Interviewer: How does a small helical binder hold on to a surface where a tryptophan sits among arginines, mixing a flat, greasy ring with strong positive charge? That is the problem posed by this site on a DUF4142 domain-containing protein from Acetobacter.

The target sequence is: MSFVFRHRVRVFSPLLLVLSGLGGCAYVTPEQPRAPALPVLAKPPPFTAADAEFVQTLNTMDLAQIALAKSATTQAGRSDIALLGATIAKDLGAVQARLAKVATAHTLSLTDKPAPAEQKRIAWVQSAHGAVFDRRYIRYFASAYARIKPALARQVATGTDPTVVAIARDVQTRLADYQAAMR

The starting minibinder, 92 residues long, is: VSLEDQFKEFRVLYLEVVDDIDEGGAENEKDFEFLQSQVRDLIKTARKLRRRARREGNRRIYRRAIRIYRNLLRKLRIVNRGLREARRRARQ

Designer: Every structure and outcome here is a computed prediction, and real binding may differ. At the start, the binder's first helix sets E16, D19 and D20 against target arginines, while its second helix brings D31, F34 and L35 onto the target's W124. Each step is compared with the parent sequence, meaning the best design so far.

Interviewer: What does D31->E do in the binder's second helix?

Designer: It is predicted to be deleterious. The aspartate rests against the target's W124 and forms a salt bridge with R136. Glutamate keeps the charge but adds a methylene, and the variant cannot be placed reliably, which suggests that reach matters here.

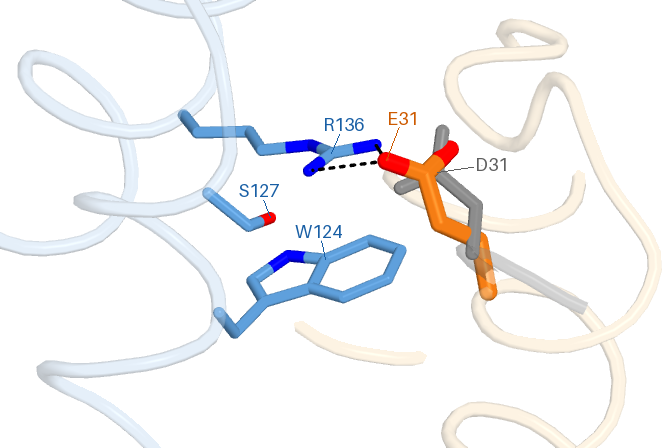
D31->E, with the old side chain in gray, the new one in orange and target residues W124, S127 and R136 in blue. Only one of the repeated predictions is pictured each time, with dashes for its possible hydrogen bonds; the text counts only contacts that most of the models share.

Interviewer: And the paired mutations E23->W + G24->E?

Designer: They rank far lower. E23, at the end of the first helix, lies against the target's R139, and the backbone of loop residue G24 hydrogen-bonds to the target's R136. The variant's binding geometry is uncertain. Either the bulky ring or the loss of a flexible glycine could be responsible.

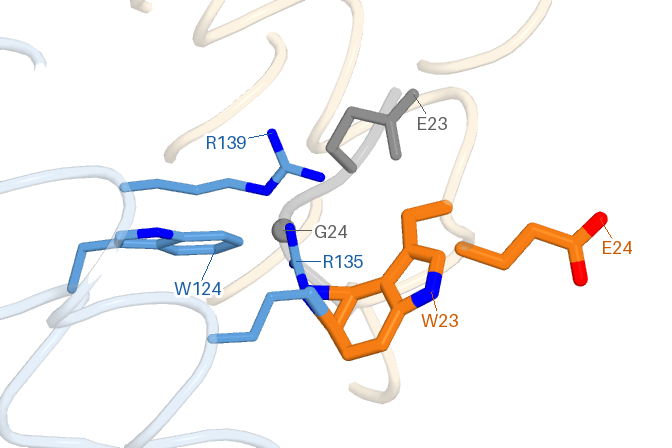
E23->W + G24->E near target residues W124, R135 and R139.

Interviewer: What about A26->V, in the same loop?

Designer: That is computed to be unfavorable. Alanine only grazes the target's W124 and R136, and valine does likewise, so the contacts don't explain the drop.

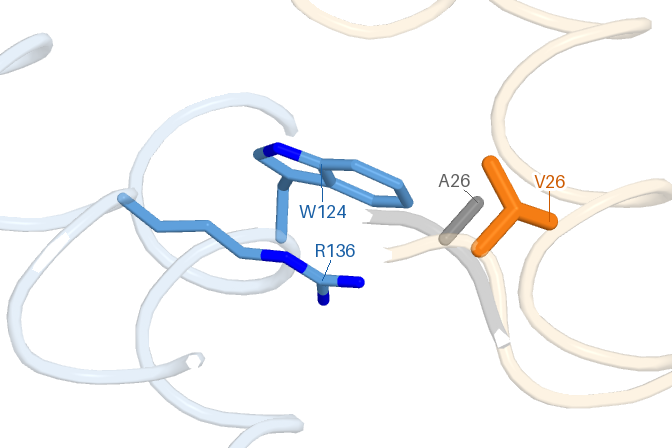
A26->V beside target residues W124 and R136.

Interviewer: How does D31->L fare?

Designer: It is expected to reduce affinity sharply. Leucine might suit the target's W124, but it cannot replace aspartate's salt bridge to R136, and no dependable arrangement emerges. Hydrophobic contact alone seems insufficient here.

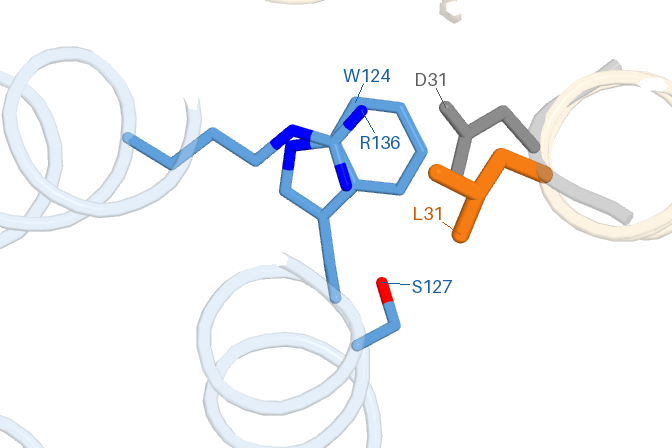
D31->L overlaid on the parent's pose, with target residues W124, S127 and R136.

Interviewer: What comes of E16->L + E23->K?

Designer: The pair ranks lower. The binder's E16 forms salt bridges with the target's R121 and R147 and hydrogen-bonds to S143, which leucine cannot do. Lysine would also bring positive charge toward the target's R139. Both are plausible costs, but the variant's placement is unresolved.

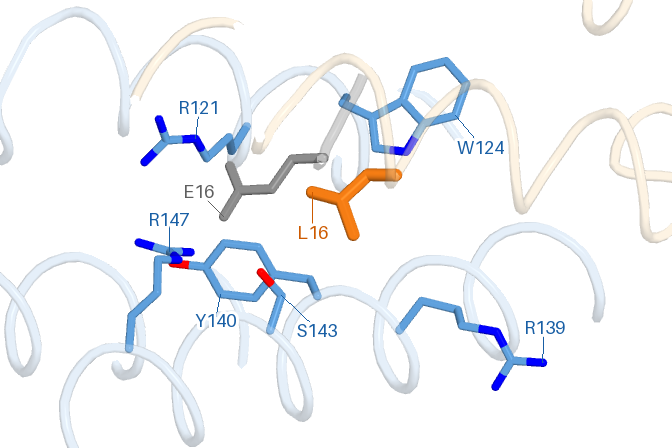
E16->L among target residues R121, W124, R139, Y140, S143 and R147.

Interviewer: And D31->Y?

Designer: It is predicted to be strongly deleterious. Tyrosine replaces a compact acid with a large neutral ring, and the complex becomes poorly defined. It probably sacrifices the pairing with the target's R136 and may crowd W124.

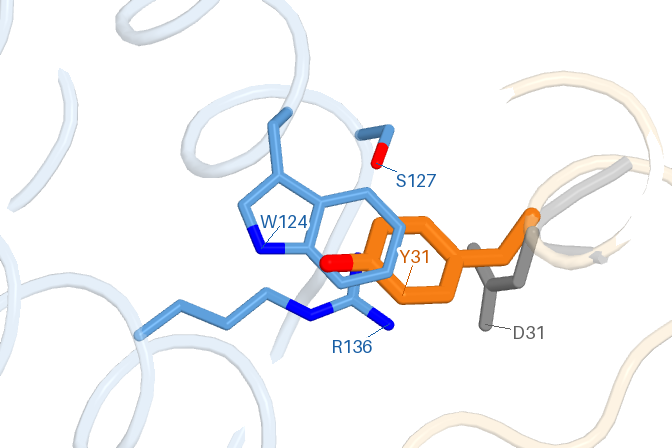
D31->Y superimposed on the parent's pose, with target residues W124, S127 and R136.

Interviewer: A turn along that helix, what does F34->R do?

Designer: It ranks far lower. Phenylalanine lies against the target's K120 and W124, whereas the arginine variant has no trustworthy placement. The likely problem is trading aromatic packing for a positive charge beside an already positive surface.

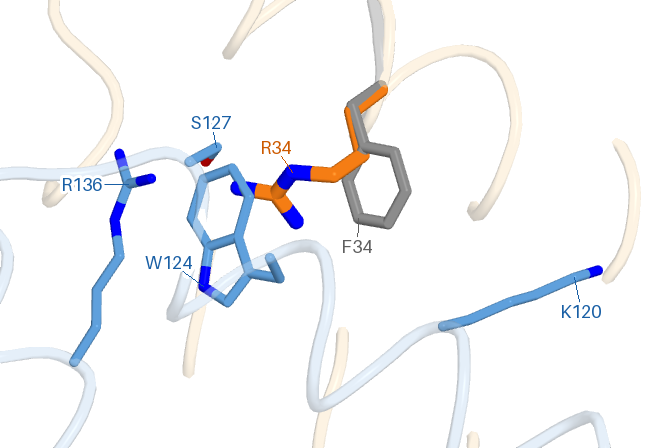
F34->R overlaid on the parent's pose, with target residues K120, W124, S127 and R136.

Interviewer: Back in the binder's loop, what about E27->L?

Designer: The mutation is computed to be unfavorable. E27 only brushes the target's V132, so direct contact doesn't explain why the binder's position becomes uncertain. Losing negative charge near a basic surface may contribute.

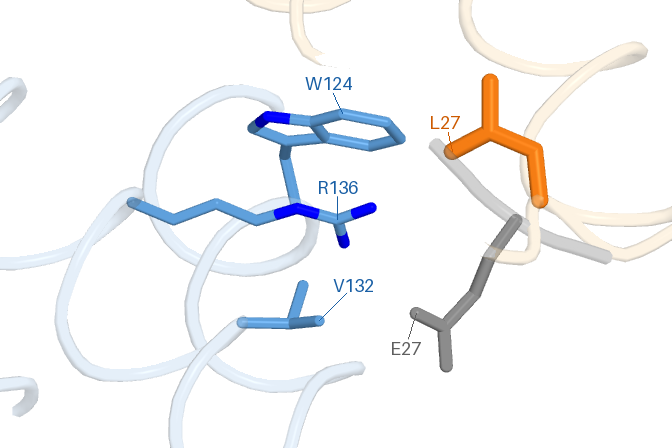
E27->L near target residues W124, V132 and R136.

Interviewer: What happens with E23->A alone?

Designer: It is expected to reduce affinity. Glutamate reaches the target's R139, while alanine is short and uncharged, and its variant settles into no clear position. Length, charge or both may matter. The starting design remains the parent sequence.

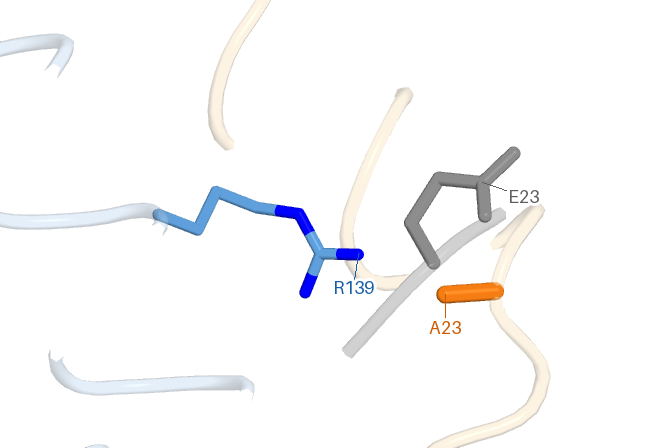
E23->A beside target residue R139.

Interviewer: And V12->A, in the first helix?

Designer: It is predicted to be beneficial and is carried forward. Valine makes only glancing contact with the target's R147, and alanine makes no consistent contact, so the interface offers no clear explanation.

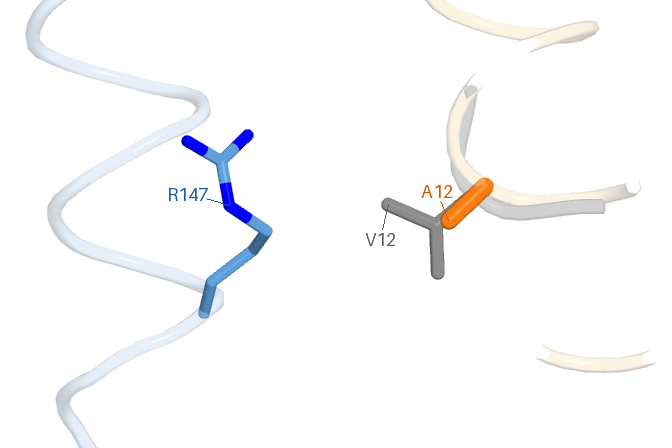
V12->A beside target residue R147.

Interviewer: What does D20->I do on that background?

Designer: It ranks far higher and joins the parent sequence. Aspartate pairs with the target's R121 and both touches and hydrogen-bonds to W124. Isoleucine instead nestles against W124 and R139, suggesting that the ring and the arginine's hydrocarbon stem favor a nonpolar neighbor of this size.

The binder also shifts. Its D5 and K8 now meet the target's P150, and D5 gains a salt bridge to R154. Meanwhile, the binder's E16 loses its bridges to R121 and R147, and D19 its bridge to R139. The gain may therefore reflect the whole rearrangement.

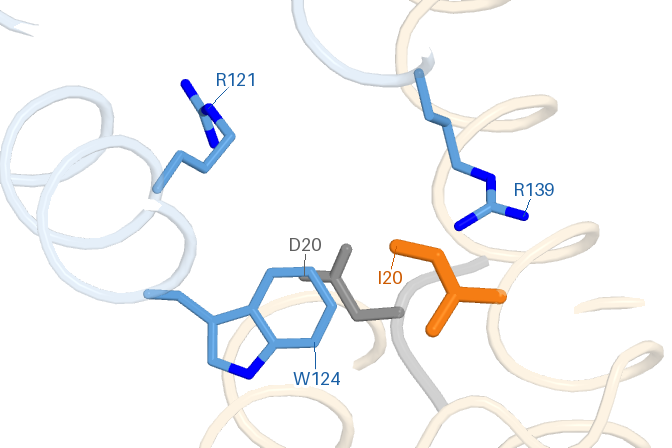
D20->I among target residues R121, W124 and R139.

Interviewer: What about V1->M at the binder's tip?

Designer: It is predicted to be neutral and is not kept. Valine skims the target's E53, and methionine finds no lasting partner. Packing between the binder's D5 and the target's P150 also disappears, without evident cost.

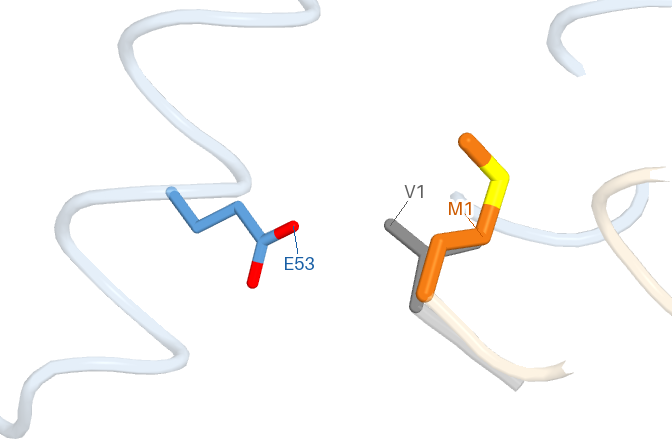
V1->M near target residue E53.

Interviewer: How does E16->Y + E23->W compare?

Designer: That step is computed to be highly unfavorable. In the shifted parent, E16 lies against the target's R139 and S143, hydrogen-bonding to the serine, while E23 forms a salt bridge with R139. With aromatics there, the binding mode is unclear. Lost charge and added bulk are both plausible causes.

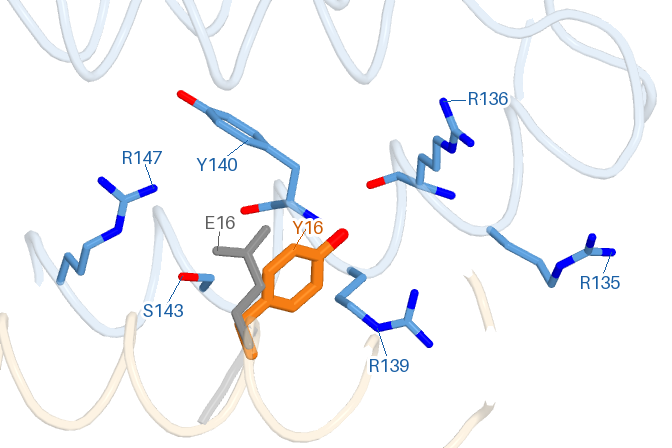
E16->Y overlaid on the parent's pose, with target residues R135, R136, R139, Y140, S143 and R147.

Interviewer: And I20->V?

Designer: It is expected to reduce affinity greatly. Valine touches the same target residues, W124 and R139, so the partners alone don't explain it. Being one carbon smaller, it may fill the space less completely.

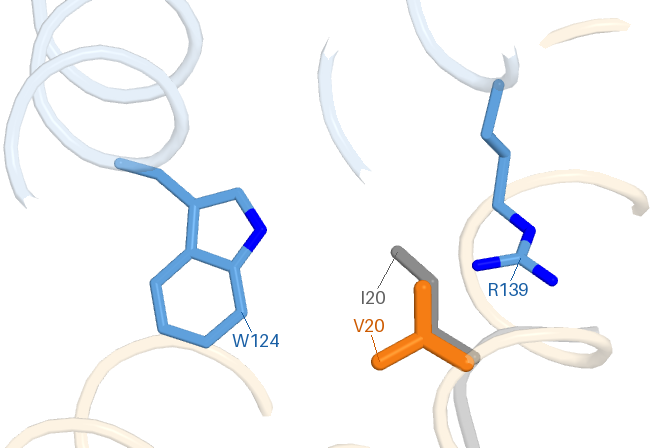
I20->V with target residues W124 and R139.

Interviewer: What follows from D31->R + F34->S?

Designer: The variant ranks far lower. In the parent, D31 hydrogen-bonds to the target's W124 and pairs with R136, while F34 rests on R121 and W124. The new contacts cannot be assigned with confidence. Arginine presumably repels R136 and serine gives up the ring's packing, though their shares cannot be separated.

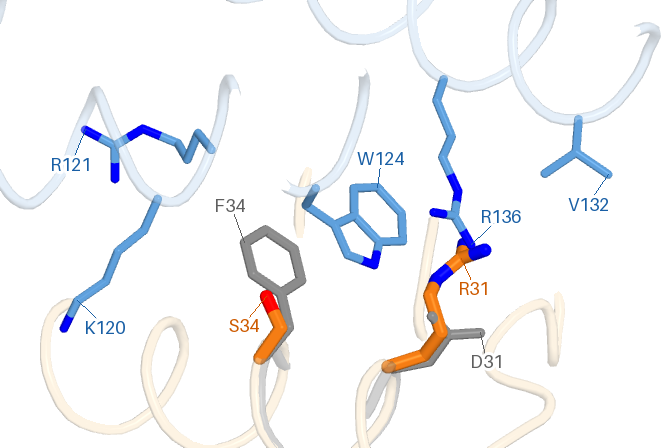
D31->R + F34->S superimposed on the parent's pose, with target residues K120, R121, W124, V132 and R136.

Interviewer: What about K8->H + A12->V in the first helix?

Designer: Together they are expected to enhance affinity, and both are kept. Lysine touches the target's P150; histidine retains that contact, adds R147 and hydrogen-bonds to the backbone of A146. In the parent, the binder's A12 now sits against the target's A146 and R147, and valine extends this to S143. The binder's D5 loses its packing against P150.

This restores the valine removed earlier. It may suit the shifted interface better, or histidine may outweigh its cost; neither mutation is isolated on this background.

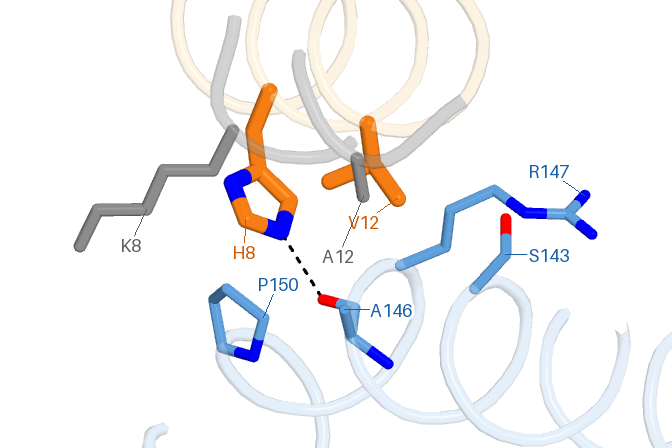
K8->H + A12->V with target residues S143, A146, R147 and P150.

Interviewer: How does E16->T + I20->Y fare?

Designer: The pair is computed to be highly unfavorable. E16 contacts the target's R139 and S143, and I20 its W124 and R139, but the variant has no reliable fit. Threonine may fall short of glutamate's partners, and tyrosine may overfill isoleucine's space.

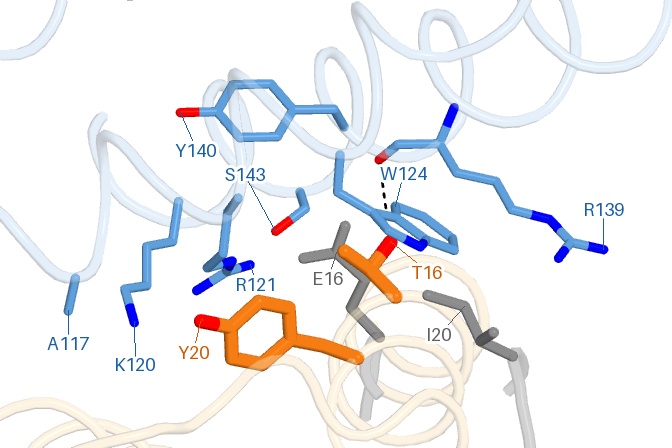
E16->T + I20->Y among target residues A117, K120, R121, W124, R139, Y140 and S143.

Interviewer: And D31->Y on this parent sequence?

Designer: It is predicted to be strongly deleterious, as before. Aspartate's hydrogen bond to the target's W124 and salt bridge to R136 give way to an ill-defined complex, so the preference for a small acid appears to survive the shift.

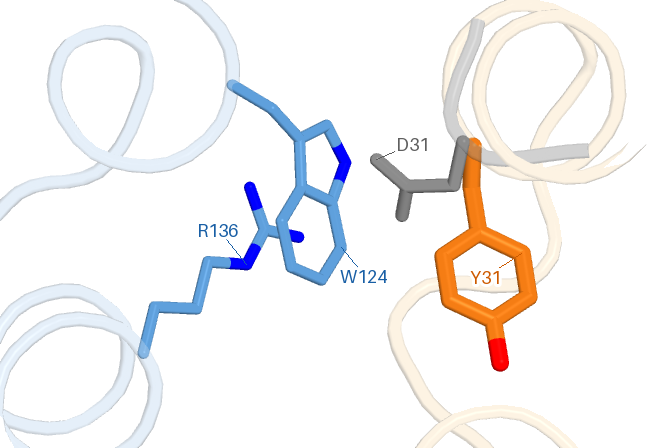
D31->Y overlaid on the parent's pose, with target residues W124 and R136.

Interviewer: Which design ranks highest overall?

Designer: The one carrying K8->H + D20->I, with position 12 back at valine. It ranks far higher than the start, and its interface is predicted with confidence.

Its sequence is: VSLEDQFHEFRVLYLEVVDIIDEGGAENEKDFEFLQSQVRDLIKTARKLRRRARREGNRRIYRRAIRIYRNLLRKLRIVNRGLREARRRARQ

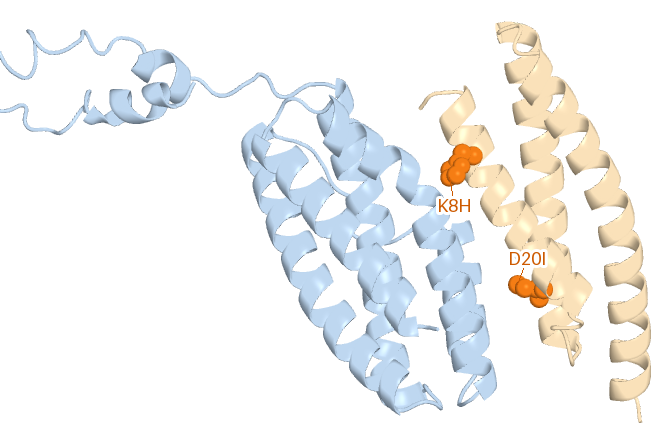
The final complex, with the target in pale blue, the binder in pale orange and side chains that differ from the start as orange spheres.

Interviewer: So what does this target want from a binder?

Designer: The predictions favor surrounding the target's W124 with isoleucine at binder position 20, phenylalanine at 34 and a short acid at 31 that also pairs with the target's R136. They favor glutamates at 16 and 23, facing the target's S143 and R139, although the evidence for 16 comes only from paired mutations. Histidine at 8 with valine at 12 is predicted to suit the target's patch around A146, R147 and P150.

The predictions argue against lengthening or neutralizing the binder's D31, shrinking I20, or replacing these central contacts with positive charges. Acid is not favored everywhere, though: even among arginines, position 20 is expected to do better with a nonpolar side chain that fits.